# Fitting a minibinder to an HNH domain-containing protein

The surface covered on this target, an HNH domain-containing protein from land plants, combines cysteine-bearing loops with helical stretches. It offers nonpolar side chains, charged groups and exposed backbone.

Target sequence: MVRGLSRGVRGIVKQSRKHKQGEEDSEPRSPPSGPRSFPPDVKELCWQKAEVVKGRDPTRWRRDPVGNLVFRKLVGCSGCLCYDYDHVIPYSKGGTSTVENCQVLQAAVNRAKGNRTHIAMSELAQKSVYCRLSGRDMDVMEMTAYGDVHHEPGGCNIQ

Starting minibinder, 92 residues: MKVKLKKGDEKFEIEIIEQGKKAKLFIRELNDDDEVIGEVKINAKELHKFKLSEDATAYVLTEGDNIYEFTPNTKGLAVLIINGVLLPFKIL

The predicted pose of the binder on its target:
């Protein structure tokens, strides 16, 4: 409802019912007719939007919006480096599978968020599964998964 | 799967026995003669496998609130992450 309806009317008296006539507004929105899954090119752009990790290869490491490290190869698992491509506005509530509505989010945080739309960043951060990885641990993870280690030039080589 | 590992001077063995979506995870400490001197058994409610590359597959196991991620590769390296703490190994 936009302006002036309902309610208007005896609505206030019983209105309450709200919102009547029409009945109504409390129901979840229908999903859009577009695809639920993000296309591969949208996922790549979404990855590129995520915060870079200083001194590390941005094609391998990113941070999610609450600050968790995520590792490119670990999409969809449940561990602390695992992430999902998440709808900022949930698909079930009308969100589209576009780059503007896509974020990289730690899988555990995403699971805790569910389809909620108004949850504080501090509350989401509390749902994180924290990785306690040092830079050496990150090197080991890269070596194990990729067979080499890439560091961002000029970022972290302290003599 | 069953893999002998080394971390510094210490030897270990990891065995994962798959049972559908469930698994048993054994983490064993070995002495210099490869005899078991300690063992932890985890009955994982879920096991998921993720092929990271031609050379590496991650085994992600969950037991209650605990998450175990074991990633051996064919080049002789392995990592075990237990609830966010990474332990690196060489494969023997």

All structures and outcomes here are computed, and none has been confirmed by experiment. Each mutant is compared with its parent, the best design so far, and its changes are carried forward only if it becomes the new parent. Residues belong to the binder unless labelled as the target's.

## 1. I67→H + V85→E

Q: Consider I67→H + V85→E. Does the pair raise, lower or preserve predicted binding?

A: It raises it greatly, and this mutant becomes the parent. On strand 6, I67 only rests against target S78, whereas H67 also hydrogen-bonds to that residue's backbone and reaches target G79 and V129. On strand 8, the idle V85 becomes a glutamate that forms a salt bridge with target R132. Either new polar link could explain the gain.

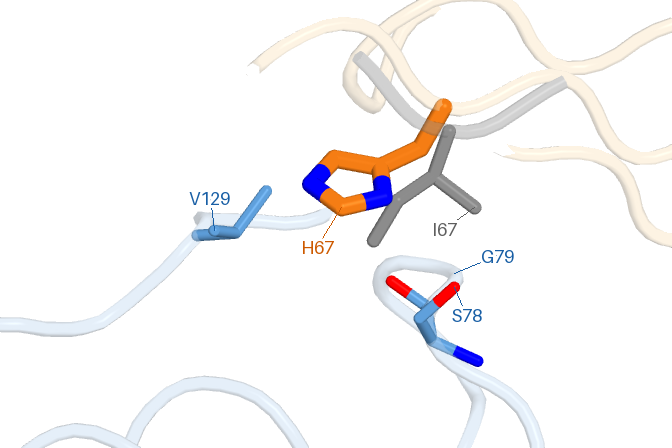
I67→H by target S78, G79 and V129, the old binder laid onto the new pose, with the old side chain gray, the new orange and target residues blue. The close-ups each come from a single predicted structure, whose polar contacts are dashed; the discussion ignores those that don't recur across predictions.

## 2. L52→K + N73→G

Q: True or false: with L52→K + N73→G, predicted binding falls below the parent's.

A: True, far below, and the binder cannot be placed reliably. In the parent, L52 on strand 4 lies against target K73 and A145, while N73 on strand 6 hydrogen-bonds to the backbone of target T144. Disrupting either could be responsible.

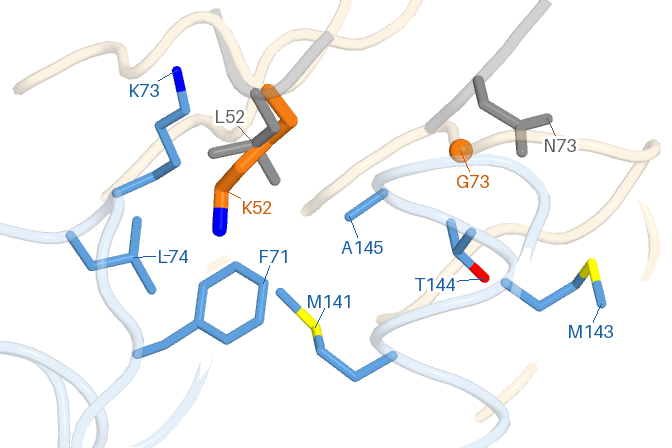
L52→K + N73→G laid onto the parent's pose, near target K73, T144 and A145.

## 3. E69→M

Q: In which direction does E69→M push predicted binding?

A: Upward, giving a new parent. E69 on strand 6 touches target G79 and hydrogen-bonds to the backbone of target C80. Methionine instead settles against target L74 and M141, nonpolar neighbours that probably favor it over a carboxylate. Elsewhere, E46 gains a hydrogen bond to target S78 and a salt bridge with target R111.

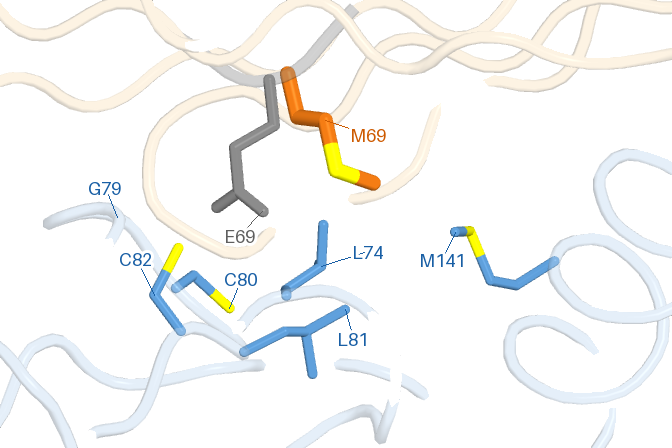
E69→M among target L74, G79, C80 and M141.

## 4. L52→V + E85→R

Q: Does L52→V + E85→R raise, lower or preserve modelled binding?

A: It lowers it sharply. The shorter valine keeps target K73 and A145 but loses target F71, which leucine reaches in this parent. R85 replaces the salt bridge to target R132 with a like charge nearby. Poorer packing and repulsion may both contribute.

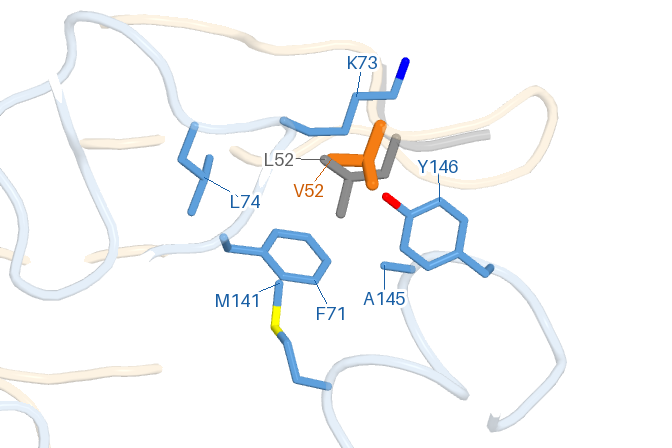
L52→V beside target F71, K73 and A145.

## 5. L52→K

Q: True or false: with L52→K alone, the design is expected to bind less well than its parent.

A: True, much less well, and no dependable pose emerges even with N73 intact. Leucine fits among target F71, K73 and A145. Lysine would probably bury a charge there, close to another lysine.

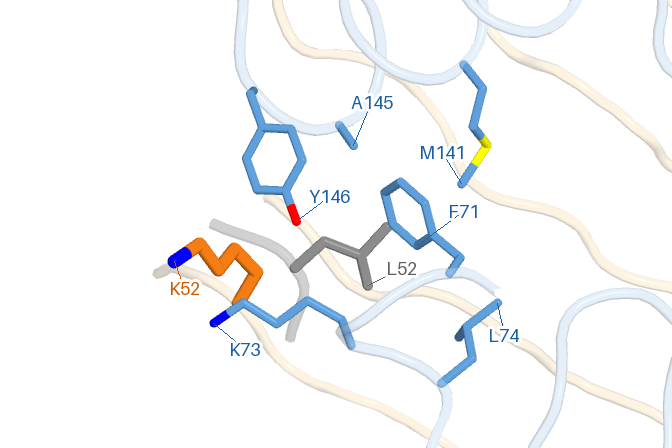
L52→K laid onto the parent's pose, near target F71, K73 and A145.

## 6. N66→D

Q: Which way does N66→D move computed binding?

A: Nowhere much. N66 on strand 6 hydrogen-bonds to the backbone of target Q15, while aspartate finds no lasting partner. That bond appears dispensable.

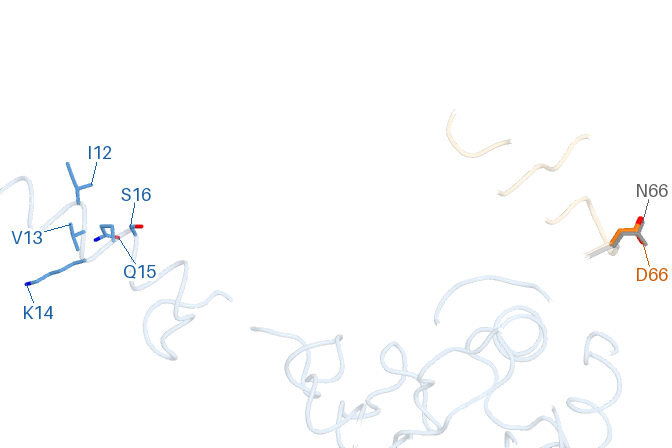
N66→D near target K14, Q15 and S16.

## 7. L86→Y

Q: Consider L86→Y. Does predicted binding rise, fall or hold?

A: It falls steeply. L86 on strand 8 meets target L133, D137 and V140, and tyrosine loses the first of these. The binder shifts, E46 loses both its links, and H48 leaves target C77. The larger ring probably fits this spot poorly.

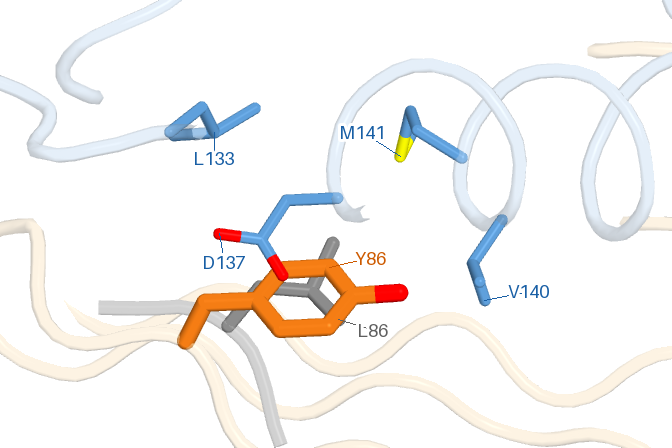
L86→Y beside target L133, D137 and V140.

## 8. F50→I + E85→Q

Q: True or false: F50→I + E85→Q weakens modelled binding.

A: False; it stays about level. On strand 4, isoleucine keeps phenylalanine's contacts with target L74 and C77 but loses target V75, while L52 picks up target L74. Q85 gives up glutamate's contact with target I12 and its bridge to target R132. Unless the changes offset each other, that bridge is optional.

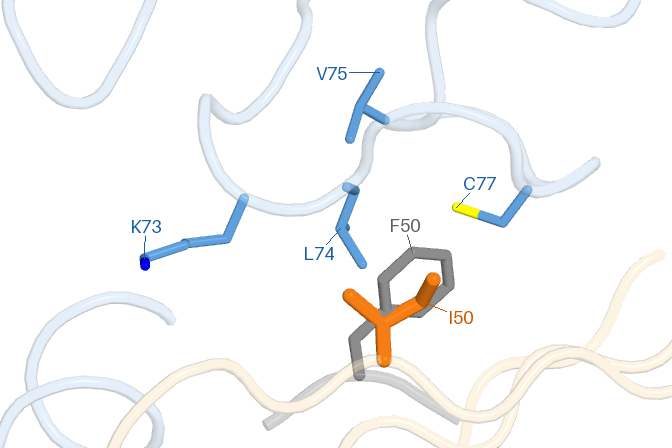
F50→I beside target L74, V75 and C77.

## 9. I82→L

Q: In which direction does I82→L push expected binding?

A: Neither; it roughly stays put. This strand 7 position loses its hold on target I12 and V13, and the binder shifts. H67 moves its hydrogen bond from the backbone of target S78 to that of target C80, which I81 now touches too, perhaps compensating.

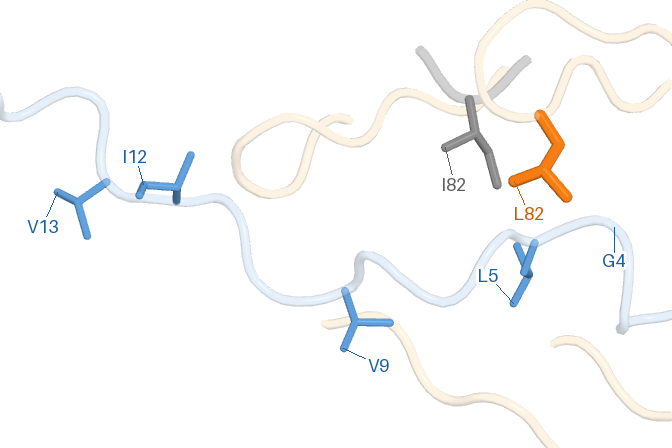
I82→L near target V9, I12 and V13.

## 10. G84→D

Q: Does G84→D raise, lower or preserve predicted binding?

A: It lowers it. G84, in a loop, makes a backbone-to-backbone hydrogen bond with target R132. Aspartate merely grazes that region, and the contacts of E46 and H48 disappear, though L77 gains target M143. The close approach may depend on glycine's small size or flexibility.

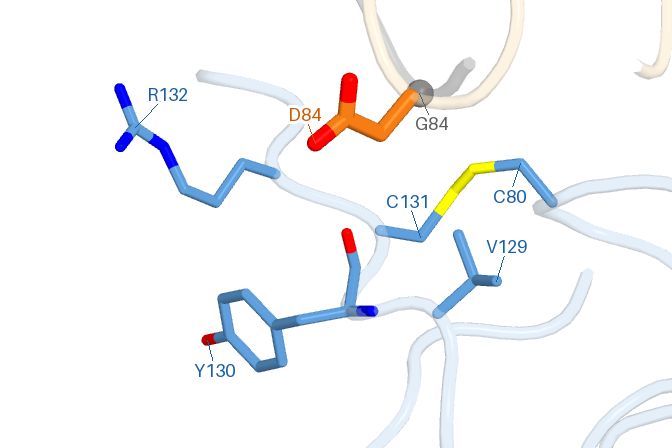
G84→D near target C80, Y130, C131 and R132.

## 11. F12→H + I82→L

Q: True or false: with F12→H + I82→L, computed binding falls short of the parent's.

A: False; it is much the same. Position 12 on strand 2 lets go of target L5, and position 82 again releases target I12 and V13. These nonpolar contacts near the target's N-terminus seem to add little.

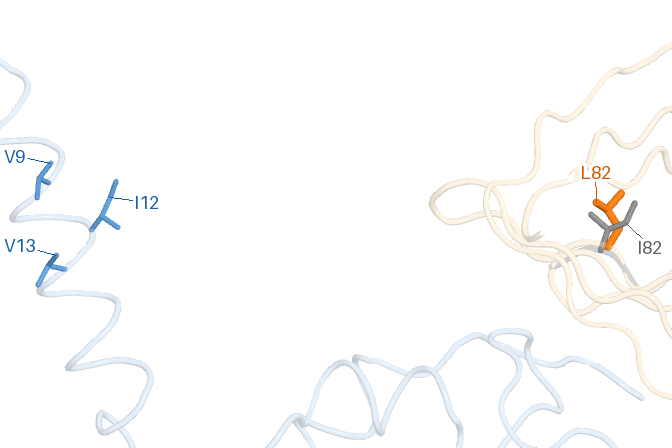
I82→L with target V9, I12 and V13.

## 12. V40→Q + N83→Y

Q: Where does V40→Q + N83→Y take predicted binding?

A: Downward. V40 on strand 4 only brushes target V13, while loop residue N83 hydrogen-bonds to the backbone of target I12. Neither replacement holds a contact, and E46 loses its bond to target S78. The lost bonds may matter, but neither change is tested alone.

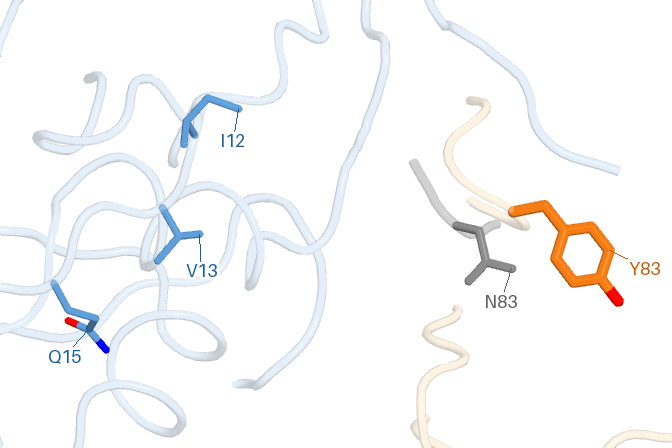
N83→Y near target I12, V13 and Q15.

## 13. D65→P + Y68→R

Q: Consider D65→P + Y68→R. Is modelled binding raised, lowered or preserved?

A: It is greatly lowered, with no trustworthy placement of the binder. Loop residue D65 and strand 6 residue Y68 only skim target S16 and V13, respectively, so their contacts do not explain the result. Strain on the binder's own fold is one possibility.

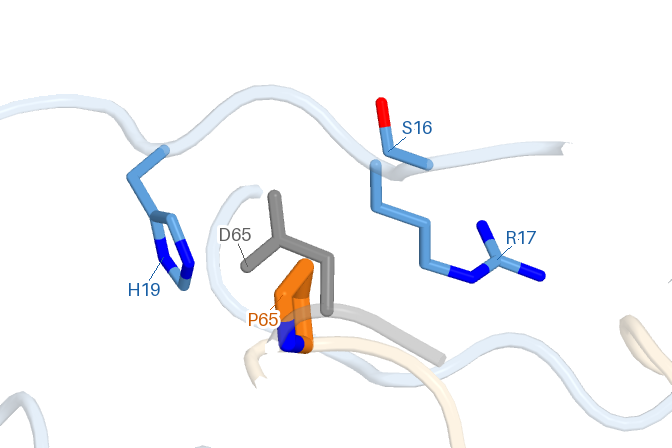
D65→P laid onto the parent's pose, near target S16, R17 and H19.

## 14. E10→V

Q: True or false: E10→V reduces predicted binding.

A: False; it is essentially unchanged. Neither side chain at this strand 2 position engages the target consistently, which probably explains the tolerance.

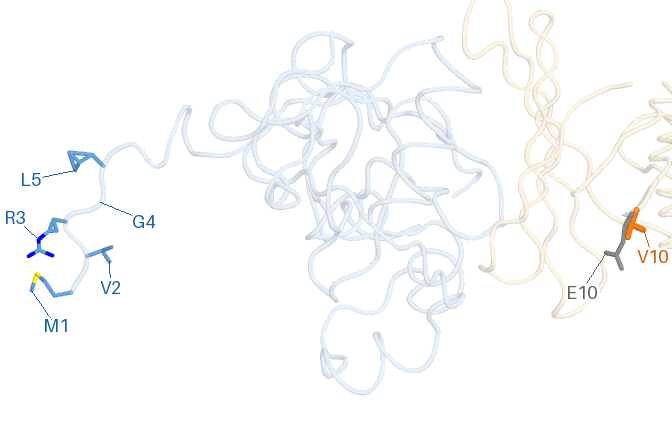
E10→V with target residues M1 through L5.

## 15. E46→D + Y68→I

Q: In which direction does E46→D + Y68→I push computed binding?

A: Nowhere appreciable. On strand 4, the shorter aspartate loses glutamate's links to target S78 and R111. Position 68 gives up a faint touch on target V13, and I81 gains target C80. The E46 links look expendable, so their loss alone is unlikely to explain earlier declines.

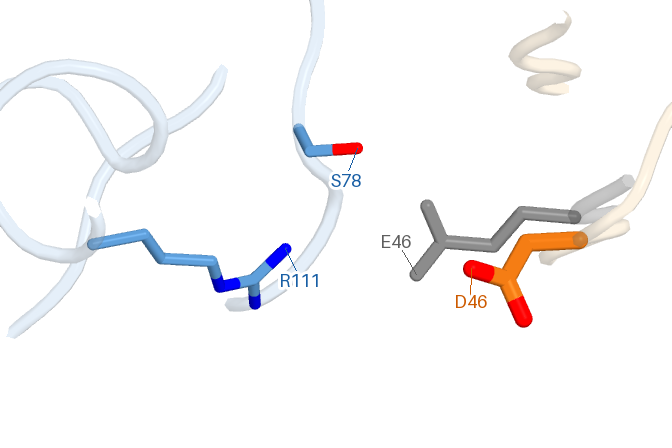
E46→D near target S78 and R111.

## 16. S53→L + N66→Y

Q: Does S53→L + N66→Y raise, lower or preserve expected binding?

A: It lowers it substantially. S53 on strand 4 hydrogen-bonds to the backbone of target A145, whereas leucine, lacking a hydroxyl, only leans on target A145 and Y146. N73 stops packing against target T144, and position 66 loses its bond to target Q15. Mutant 6 tolerates that last loss, so suspicion falls on S53→L, though tyrosine may carry its own cost.

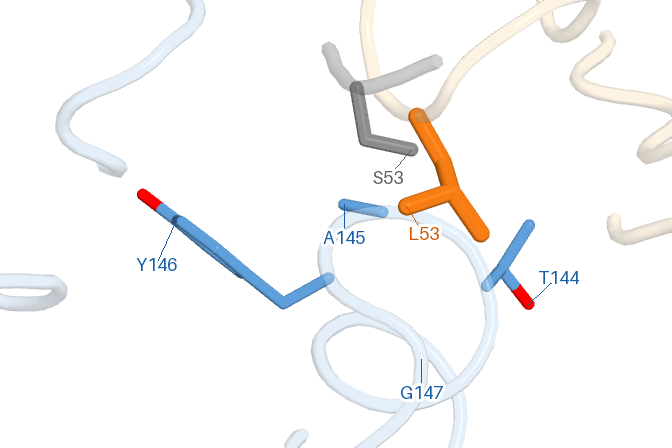
S53→L beside target T144, A145 and Y146.

## 17. H67→E + T71→L

Q: True or false: with H67→E + T71→L, the design is predicted to bind less well than its parent.

A: True, by a wide margin. Glutamate loses histidine's bond to the backbone of target S78 and scarcely meets target G79 and V129. On strand 6, L71 keeps threonine's contact with target T144 and adds target M141. F50, L52 and L77 gain contacts, while E46 and H48 lose theirs. Losing histidine's hydrogen-bond donor is a plausible cause, but so is crowding by leucine.

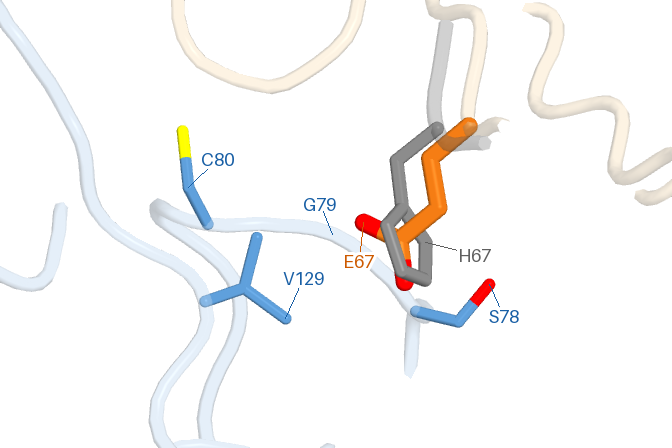
H67→E near target S78, G79 and V129.

## 18. S53→W

Q: Which way does S53→W push predicted binding?

A: Far downward. Tryptophan lies against target Y146 and bonds to target A145 backbone to backbone, but serine's side-chain bond is gone. Together with mutant 16, this suggests that a small hydroxyl suits the site better than bulk.

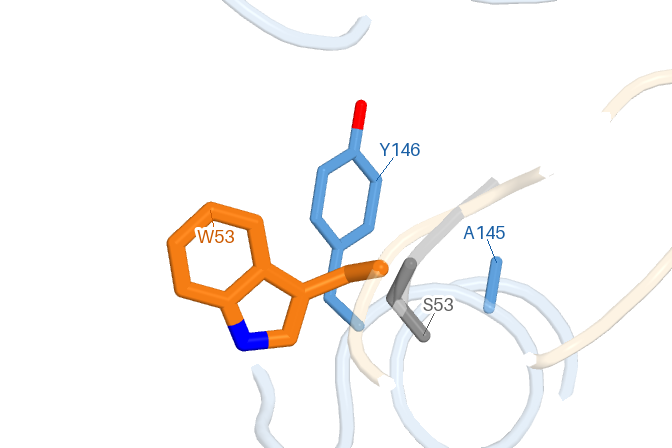
S53→W beside target A145 and Y146.

## What this target wants

The best design is mutant 3, which carries I67→H + E69→M + V85→E and is predicted to bind far better than the start.

Final sequence: MKVKLKKGDEKFEIEIIEQGKKAKLFIRELNDDDEVIGEVKINAKELHKFKLSEDATAYVLTEGDNHYMFTPNTKGLAVLIINGELLPFKIL

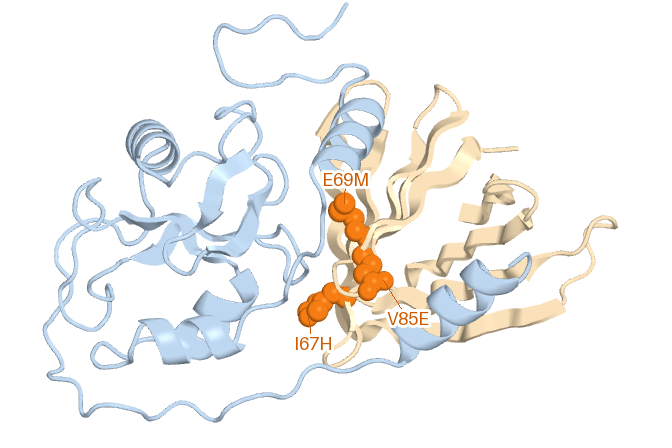
The final complex, with the target pale blue, the binder pale orange and the changed side chains H67, M69 and E85 as orange spheres.

The predictions favor well-fitted nonpolar side chains: L52 against target F71 and A145, M69 against target L74 and M141, and L86 against target L133 and V140. They also favor small residues where the binder meets target backbone, with S53 at target A145 and G84 at target R132. Single changes support each of these. H67, by the loop around target S78, also looks valuable, although it is changed only in pairs. Position 85 accepts glutamate or, alongside F50→I, glutamine, and positions 10, 12, 46, 66 and 82 allow some latitude.

The predictions disfavor lysine at 52, bulk at 53, aspartate at 84 and tyrosine at 86. On the weaker evidence of paired changes, they also argue against shortening L52, making position 67 acidic, placing a positive charge opposite target R132, and the combinations D65→P + Y68→R and V40→Q + N83→Y.